# Antibody substitutions against a KTSC domain-containing protein

Target, a KTSC domain-containing protein from Acidobacteriota: MQRIPIPSKEITQVGYQERSETLEIKFEPGGVYHFFNVPADVFDGLMNAASKEGYYQSKIGRRFPCSRVG

Starting antibody Fv, with heavy (HC) and light (LC) chains each numbered sequentially: VH: EVQLVQSGAEVKKPGESLKISCKGSGYDFASSTIGWVRQMPGKGLEWMGDIALFDDQIYYSEKFKVQVTISADKSISTAYLQWSSLKASDTAMYYCARLDFKKSFGFAYWGQGTLVTVSS VL: DIVMTQTPLSLSVTPGQPASISCRSSQSVTDRGGLTRLHWYLQKPGQSPQLLIYEASYRNEGVPDRFSGSGSGTDFTLKISRVEAEDVGVYYCMQAHSLPWTFGQGTKVEIK

Computed backbone of the complex, before any changes:
């Protein structure tokens, strides 16, 4: 899965594979995490949010199965 | 530097109302999550609830849901914990803490605590 | 609610000796994706709690490497390889897997 840089201080790279509904997030400082069963509209919401960190905390971080991959 | 500064100690009587505060600085308060933790005298820690400031999403522990109100004023970077009618059993230390989303919502930054004493 | 059970509840340690604290959860605190949402805190006398270990095994910033965490599923351990005077206080485990977040009852560590 390929990540792209985003203009945010603590969430710096995001990747999404729509077919598998898998979201990948790189934290700074921190690791890389996979979130599973993430619908495309949640990913679109993250990319359009004024605060990536705020959206993550409210809509993603406690709502989807997750693994740490880096 | 991330700091959480809480309002001062309170001595109250049963039936009185109280609102205590937690002011954050050194980070983007409006994009954070602030939790409240109770510690009764000589006892352990209890999660009371938290507020995600991005959209004001609040989660309460069911134990505390009808006893307290969690709120915030983002314009002054302040979170609140409020009782409409205090009981003697509300005597405790109350901590606010910023949850670190990068650390699986661990409580990474803590206020100094507000001691609330409720007695006749 | 996930019940977190710590053993022992009190521990008296000779300076320089190791210490080990167990935390057991009533249900798995490992996410279906494999992430373990288990954290450890230290509350030194008269102070606010501080985060020591997050996600079962990762040290928080500034935490000395004599502290280590391990475990998965329901069974977790915090180890201090060489206890120092500054390590006295009450240690708590906490799960952030399922609301409500719950803490263990605490383990008081003292120097003898």
């Amino acid at each position: 899965m390929q990540r792209i840089p985003i203009p945010s201080k603590e969430i710096t790279q995001v990747g999404y594979q729509e077919r598998s509904e898998t979201l990948e997030i790189k934290f700074e400082p921190g690791g890389v995490y996979h979130f599973f069963n993430v619908p495309a509209d949640v990913f679109d919401g993250l990319m359009n949010a004024a605060s990536k960190e705020g959206y993550y905390q409210s809509k993603i971080g406690r709502r989807f199965p997750c693994s740490r991959v880096g | 530097e991330v700091q959480l500064v809480q309002s001062g100690a309170e001595v109250k009587k049963p039936g009185e109302s109280l609102k205590i505060s937690c002011k954050g600085s050194g980070y983007d308060f409006a994009s954070s999550t602030i939790g409240w933790v109770r510690q009764m005298p000589g006892k352990g820690l209890e999660w009371m609830g938290d507020i995600a400031l991005f959209d004001d999403q609040i989660y309460y522990s069911e134990k505390f849901k009808v006893q307290v109100t969690i709120s915030a004023d983002k314009s002054i970077s302040t979170a609140y914990l409020q009782w409409s009618s205090l009981k003697a059993s509300d005597t405790a230390m109350y901590y606010c803490a910023r949850l670190d989303f990068k650390k699986s919502f661990g409580f990474a930054y803590w206020g100094q605590g507000t001691l609330v004493t409720v007695s006749s | 609610d996930i019940v977190m059970t710590q053993t022992p509840l009190s521990l008296s340690v000779t300076p320089g000796q190791p210490a080990s604290i167990s935390c057991r959860s009533s249900q798995s605190v490992t996410d279906r994706g494999g992430l373990t949402r288990l954290h450890w805190y230290l509350q030194k006398p008269g102070q606010s709690p501080q985060l020591l270990i997050y996600e079962a095994s990762y040290r928080n910033e500034g935490v000395p490497d004599r502290f280590s965490g391990s475990g998965s599923g329901t069974d977790f351990t915090l180890k201090i390889s060489r206890v120092e005077a500054e390590d006295v206080g009450v240690y708590y485990c906490m799960q952030a897997h399922s609301l409500p977040w719950t803490f263990g009852q605490g383990t008081k560590v003292e120097i003898k």

All structures and outcomes here are computed predictions, not experimental measurements.

## Along the target helix and its flanks

HC Thr33 hydrogen-bonds to target Gln57 through both backbone and side chain. After HC Thr33Val, does binding go down?

Prediction: Yes, it goes down, so threonine stays. Valine only rests against Gln57, and elsewhere the HC Arg98 salt bridge to target Glu10 and the LC Leu35 backbone bond to target Cys66 disappear. Since valine matches threonine in size, the missing hydroxyl is the likely cause.

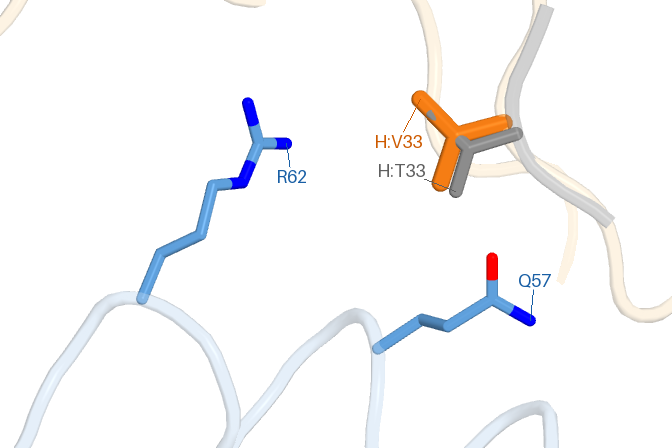
HC Thr33Val, with the old side chain gray, the new one orange, and target Gln57 and Arg62 blue. The close-ups each come from a single predicted structure, whose polar contacts are dashed; the text follows the consensus of the predictions, so the two can differ.

LC Arg37 hydrogen-bonds to the backbone of target Gly61. Should we expect LC Arg37Phe to leave binding intact, or change it?

Prediction: Change it, much for the worse, and arginine is kept. Phenylalanine lies against target Cys66 but cannot donate a hydrogen bond, which suggests that this spot suits a long, polar side chain.

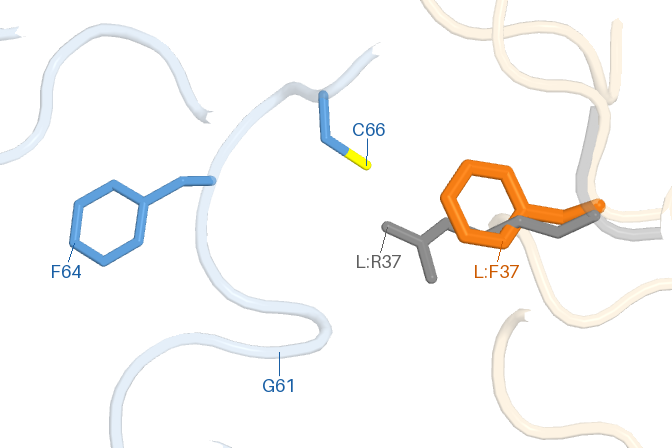
LC Arg37Phe with target Gly61, Phe64 and Cys66.

HC Phe54, in CDR-H2, covers target Ser51, Gly54 and Tyr55. Does HC Phe54Tyr make the antibody bind better?

Prediction: Yes, binding goes up, and this variant becomes the running best. Tyrosine covers the same residues, while HC Phe105 gains contact with target Tyr56 and LC Asp31 with target Cys66. The hydroxyl finds no evident partner, so a subtle resettling of the interface may be responsible.

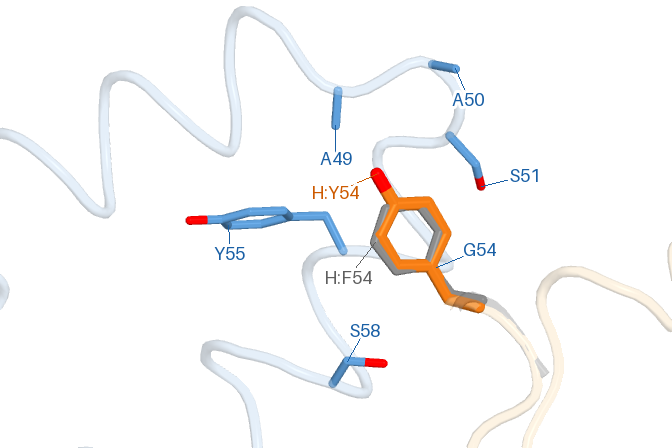
HC Phe54Tyr with target Ser51, Gly54 and Tyr55.

HC Phe105, in CDR-H3, lies across target Tyr56, Gln57, Gly61 and Arg62. Following HC Phe105His, how does binding compare with the running best?

Prediction: The variant binds worse and is dropped. Histidine touches Gly61 and hydrogen-bonds to its backbone, but loses the other partners. That bond apparently cannot replace broad packing.

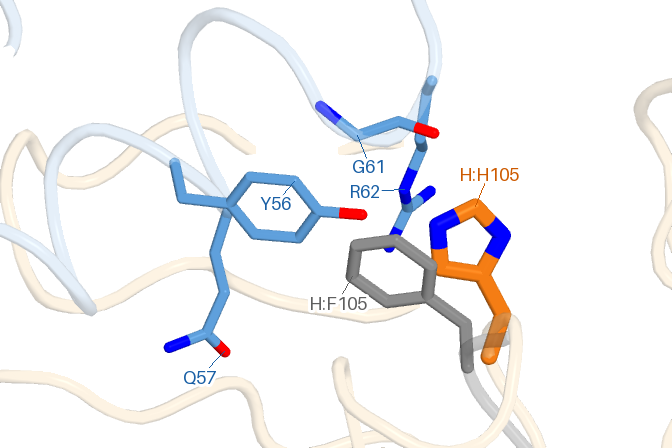
HC Phe105His with target Tyr56, Gln57, Gly61 and Arg62.

HC Gln57, in CDR-H2, hydrogen-bonds to target Arg63. For binding, is HC Gln57Leu an improvement or a regression?

Prediction: An improvement, and it is carried forward. Leucine gives up the bond and settles against target Ser58. Nonpolar packing may be worth more here than a hydrogen bond for which water can compete.

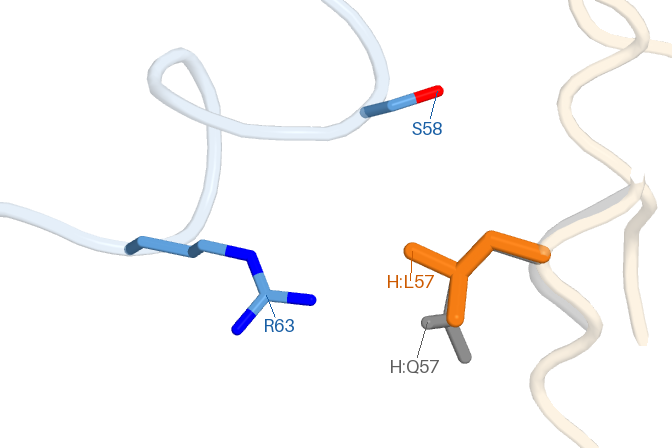
HC Gln57Leu with target Ser58 and Arg63.

## Where CDR-L1 and CDR-H3 meet the target

LC Leu35 sits against target Tyr33 and Cys66, bonding backbone to backbone with the latter. After LC Leu35Val, does binding fall?

Prediction: Yes, it falls sharply, so leucine stays. Valine touches these residues and target Ser67, but the backbone bond is gone, as is the packing of LC Glu55 against target Tyr33. Branching close to the main chain may disturb the pairing with the target strand.

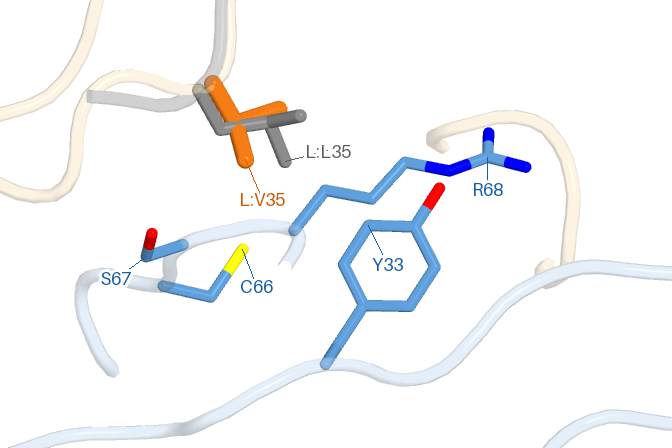
LC Leu35Val with target Tyr33, Cys66, Ser67 and Arg68.

HC Phe105 still spans target Tyr56, Gln57, Gly61 and Arg62. Should we expect HC Phe105Leu to preserve binding, or change it?

Prediction: Change it, greatly for the worse, and phenylalanine remains. Leucine only grazes Arg62, and a new hydrogen bond from LC Tyr58 to target Arg68 does not compensate. Hydrophobicity alone seems insufficient without the ring's reach and flat face.

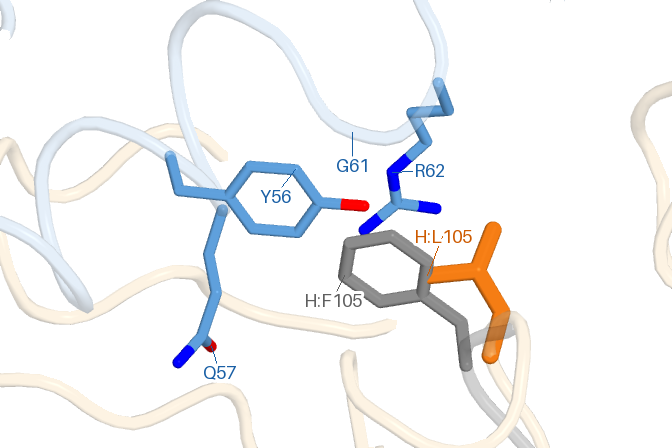
HC Phe105Leu with target Tyr56, Gln57, Gly61 and Arg62.

HC Phe101 nestles among target Glu10, Ile11, Phe27, Glu53, Tyr56 and Gln57. Does HC Phe101Val strengthen binding?

Prediction: No, the variant binds far worse and is discarded. Valine reaches only Phe27, Tyr56 and Gln57, probably leaving the pocket underfilled. HC Lys102 gains contact with target Pro29, but HC Asp100 now lies near target Glu10, where like charges may repel.

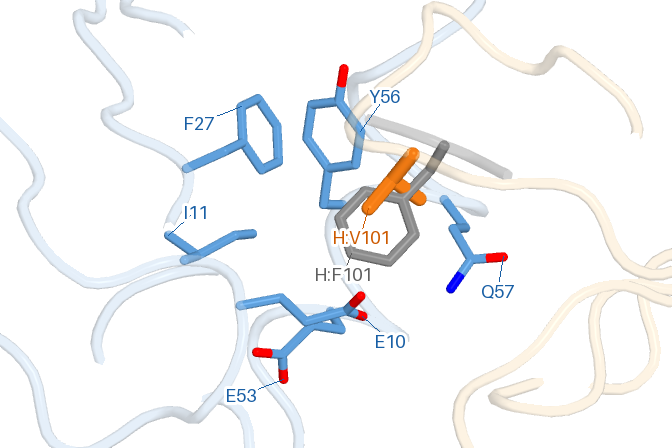
HC Phe101Val with target Glu10, Ile11, Phe27, Glu53, Tyr56 and Gln57.

LC Gly33 lightly brushes target Phe36, Pro65, Cys66 and Ser67. Following LC Gly33Ile, how does binding compare with the running best?

Prediction: It is much weaker, so glycine stays. Isoleucine presses against Phe36, Pro65 and Ser67, but LC Asp31 loses its bond to the Cys66 backbone. LC Leu35 also parts from target Tyr33, and HC Phe105 from target Tyr56. The added bulk likely displaces the loop.

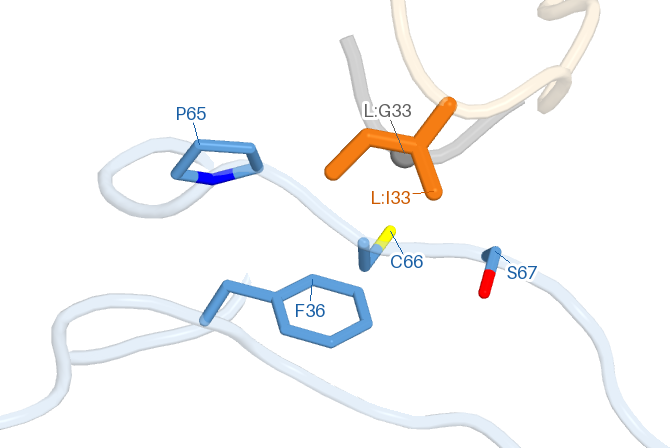
LC Gly33Ile with target Phe36, Pro65, Cys66 and Ser67.

## Around target Ser51

HC Ser31, in CDR-H1, hydrogen-bonds to target Ser51 and, through its backbone, to target Gln57. Is HC Ser31Asp an improvement or a regression in binding?

Prediction: Neither; it performs on par, and serine is retained. Aspartate preserves these bonds, which may explain why its charge is tolerated near target Glu53.

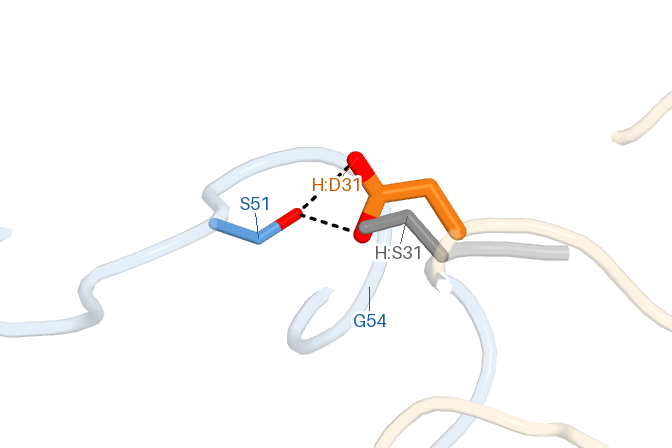
HC Ser31Asp with target Ser51 and Gly54.

HC Tyr54 lies over target Ser51, Gly54 and Tyr55. After HC Tyr54Ile, does binding go down?

Prediction: Yes, a long way, so tyrosine stays. Isoleucine contacts only Gly54. Glycine leaves the helix surface open, and a flat ring probably covers it better than a branched side chain can.

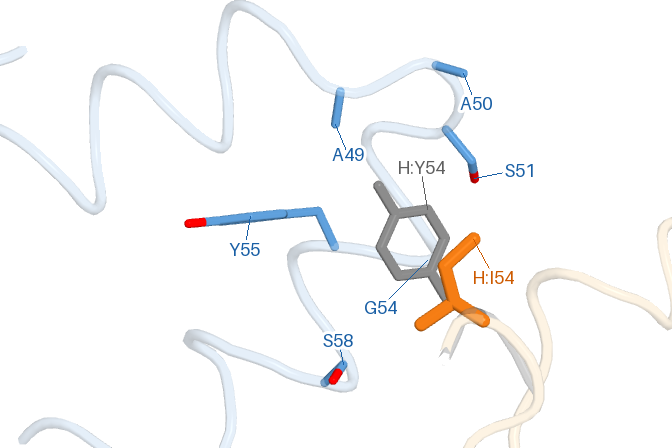
HC Tyr54Ile with target Ser51, Gly54 and Tyr55.

## The target's arginines and the start of its helix

LC Leu99, in CDR-L3, has no lasting contact with the target. Does LC Leu99Thr make the antibody bind better?

Prediction: Yes, binding goes up, and the substitution joins the running best. Threonine merely skims target Arg62, so the contacts do not explain the gain.

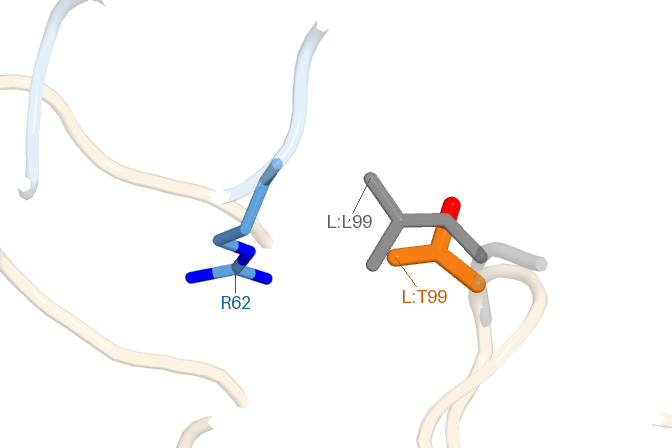
LC Leu99Thr with target Arg62.

HC Ser31 still hydrogen-bonds to target Ser51 and Gln57. Following HC Ser31His, how does the variant compare with the running best?

Prediction: It binds comparably and is not adopted. Histidine leans on Ser51 instead of bonding to it, while the backbone bond to Gln57 survives. That bond needs no particular side chain, which may account for the tolerance here.

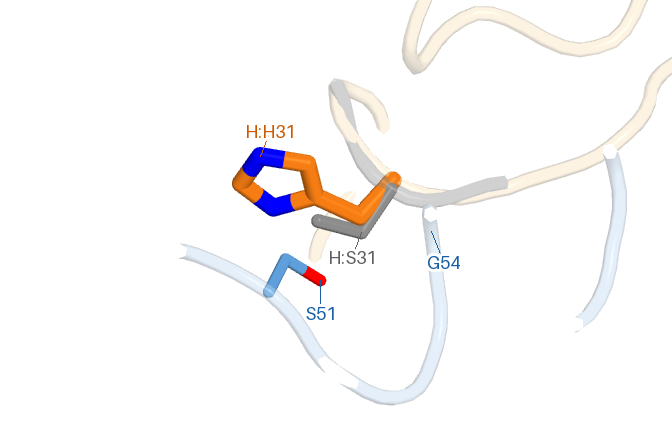
HC Ser31His with target Ser51 and Gly54.

HC Phe105 now rests on target Gln57, Gly61 and Arg62. For binding, is HC Phe105Gln an improvement or a regression?

Prediction: A regression, so phenylalanine is kept. Glutamine contacts only Arg62, although LC Arg37 regains a bond to the Gly61 backbone that is absent in the running best. As with histidine and leucine, reduced packing is the likely cost.

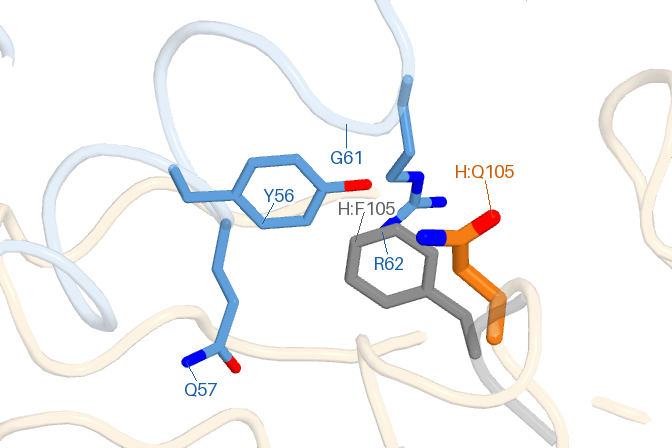
HC Phe105Gln with target Tyr56, Gln57, Gly61 and Arg62.

LC Tyr58, in CDR-L2, lies against target Arg68. After LC Tyr58Arg, does binding drop?

Prediction: No, it stays level, and the running best is unchanged. The new arginine also lies against Arg68, while LC Arg32 loses touch with target Pro65. Arginines can stack, which may offset their repulsion.

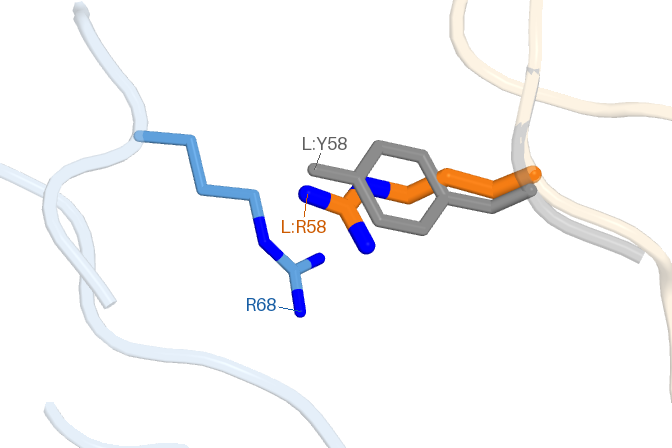
LC Tyr58Arg with target Arg68.

## The whole interface

The best design carries HC Phe54Tyr, HC Gln57Leu and LC Leu99Thr. It is predicted to bind far better than the start, with a confidently modelled interface.

Final sequence: VH: EVQLVQSGAEVKKPGESLKISCKGSGYDFASSTIGWVRQMPGKGLEWMGDIALYDDLIYYSEKFKVQVTISADKSISTAYLQWSSLKASDTAMYYCARLDFKKSFGFAYWGQGTLVTVSS VL: DIVMTQTPLSLSVTPGQPASISCRSSQSVTDRGGLTRLHWYLQKPGQSPQLLIYEASYRNEGVPDRFSGSGSGTDFTLKISRVEAEDVGVYYCMQAHSTPWTFGQGTKVEIK

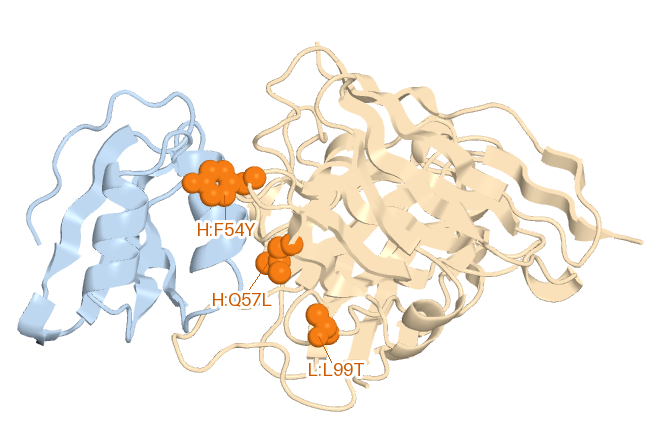
The final complex, with the target pale blue, the antibody pale orange, and side chains that differ from the start as orange spheres.

The predictions favor aromatic rings against and beside the target helix: phenylalanine at HC 101 and HC 105, and tyrosine at HC 54. They also favor the hydroxyl of HC Thr33 facing target Gln57, and leucine at HC 57 against target Ser58. Near the target's Cys66 strand, they prefer compact LC Gly33, LC Leu35 with its backbone bond, and polar LC Arg37. Threonine is preferred at LC 99 for unclear reasons.

Modelled salt bridges join HC Asp50 to target Arg62, HC Asp55 to target Lys59, HC Arg98 and Lys102 to target Glu10, and LC Glu55 to target Arg68, though no variant tests them directly. HC 31 and LC 58 tolerate the substitutions tried. The predictions argue against trading the key rings for smaller side chains, removing the polar groups at HC 33 or LC 37, and placing β-branched residues at LC 33 or LC 35.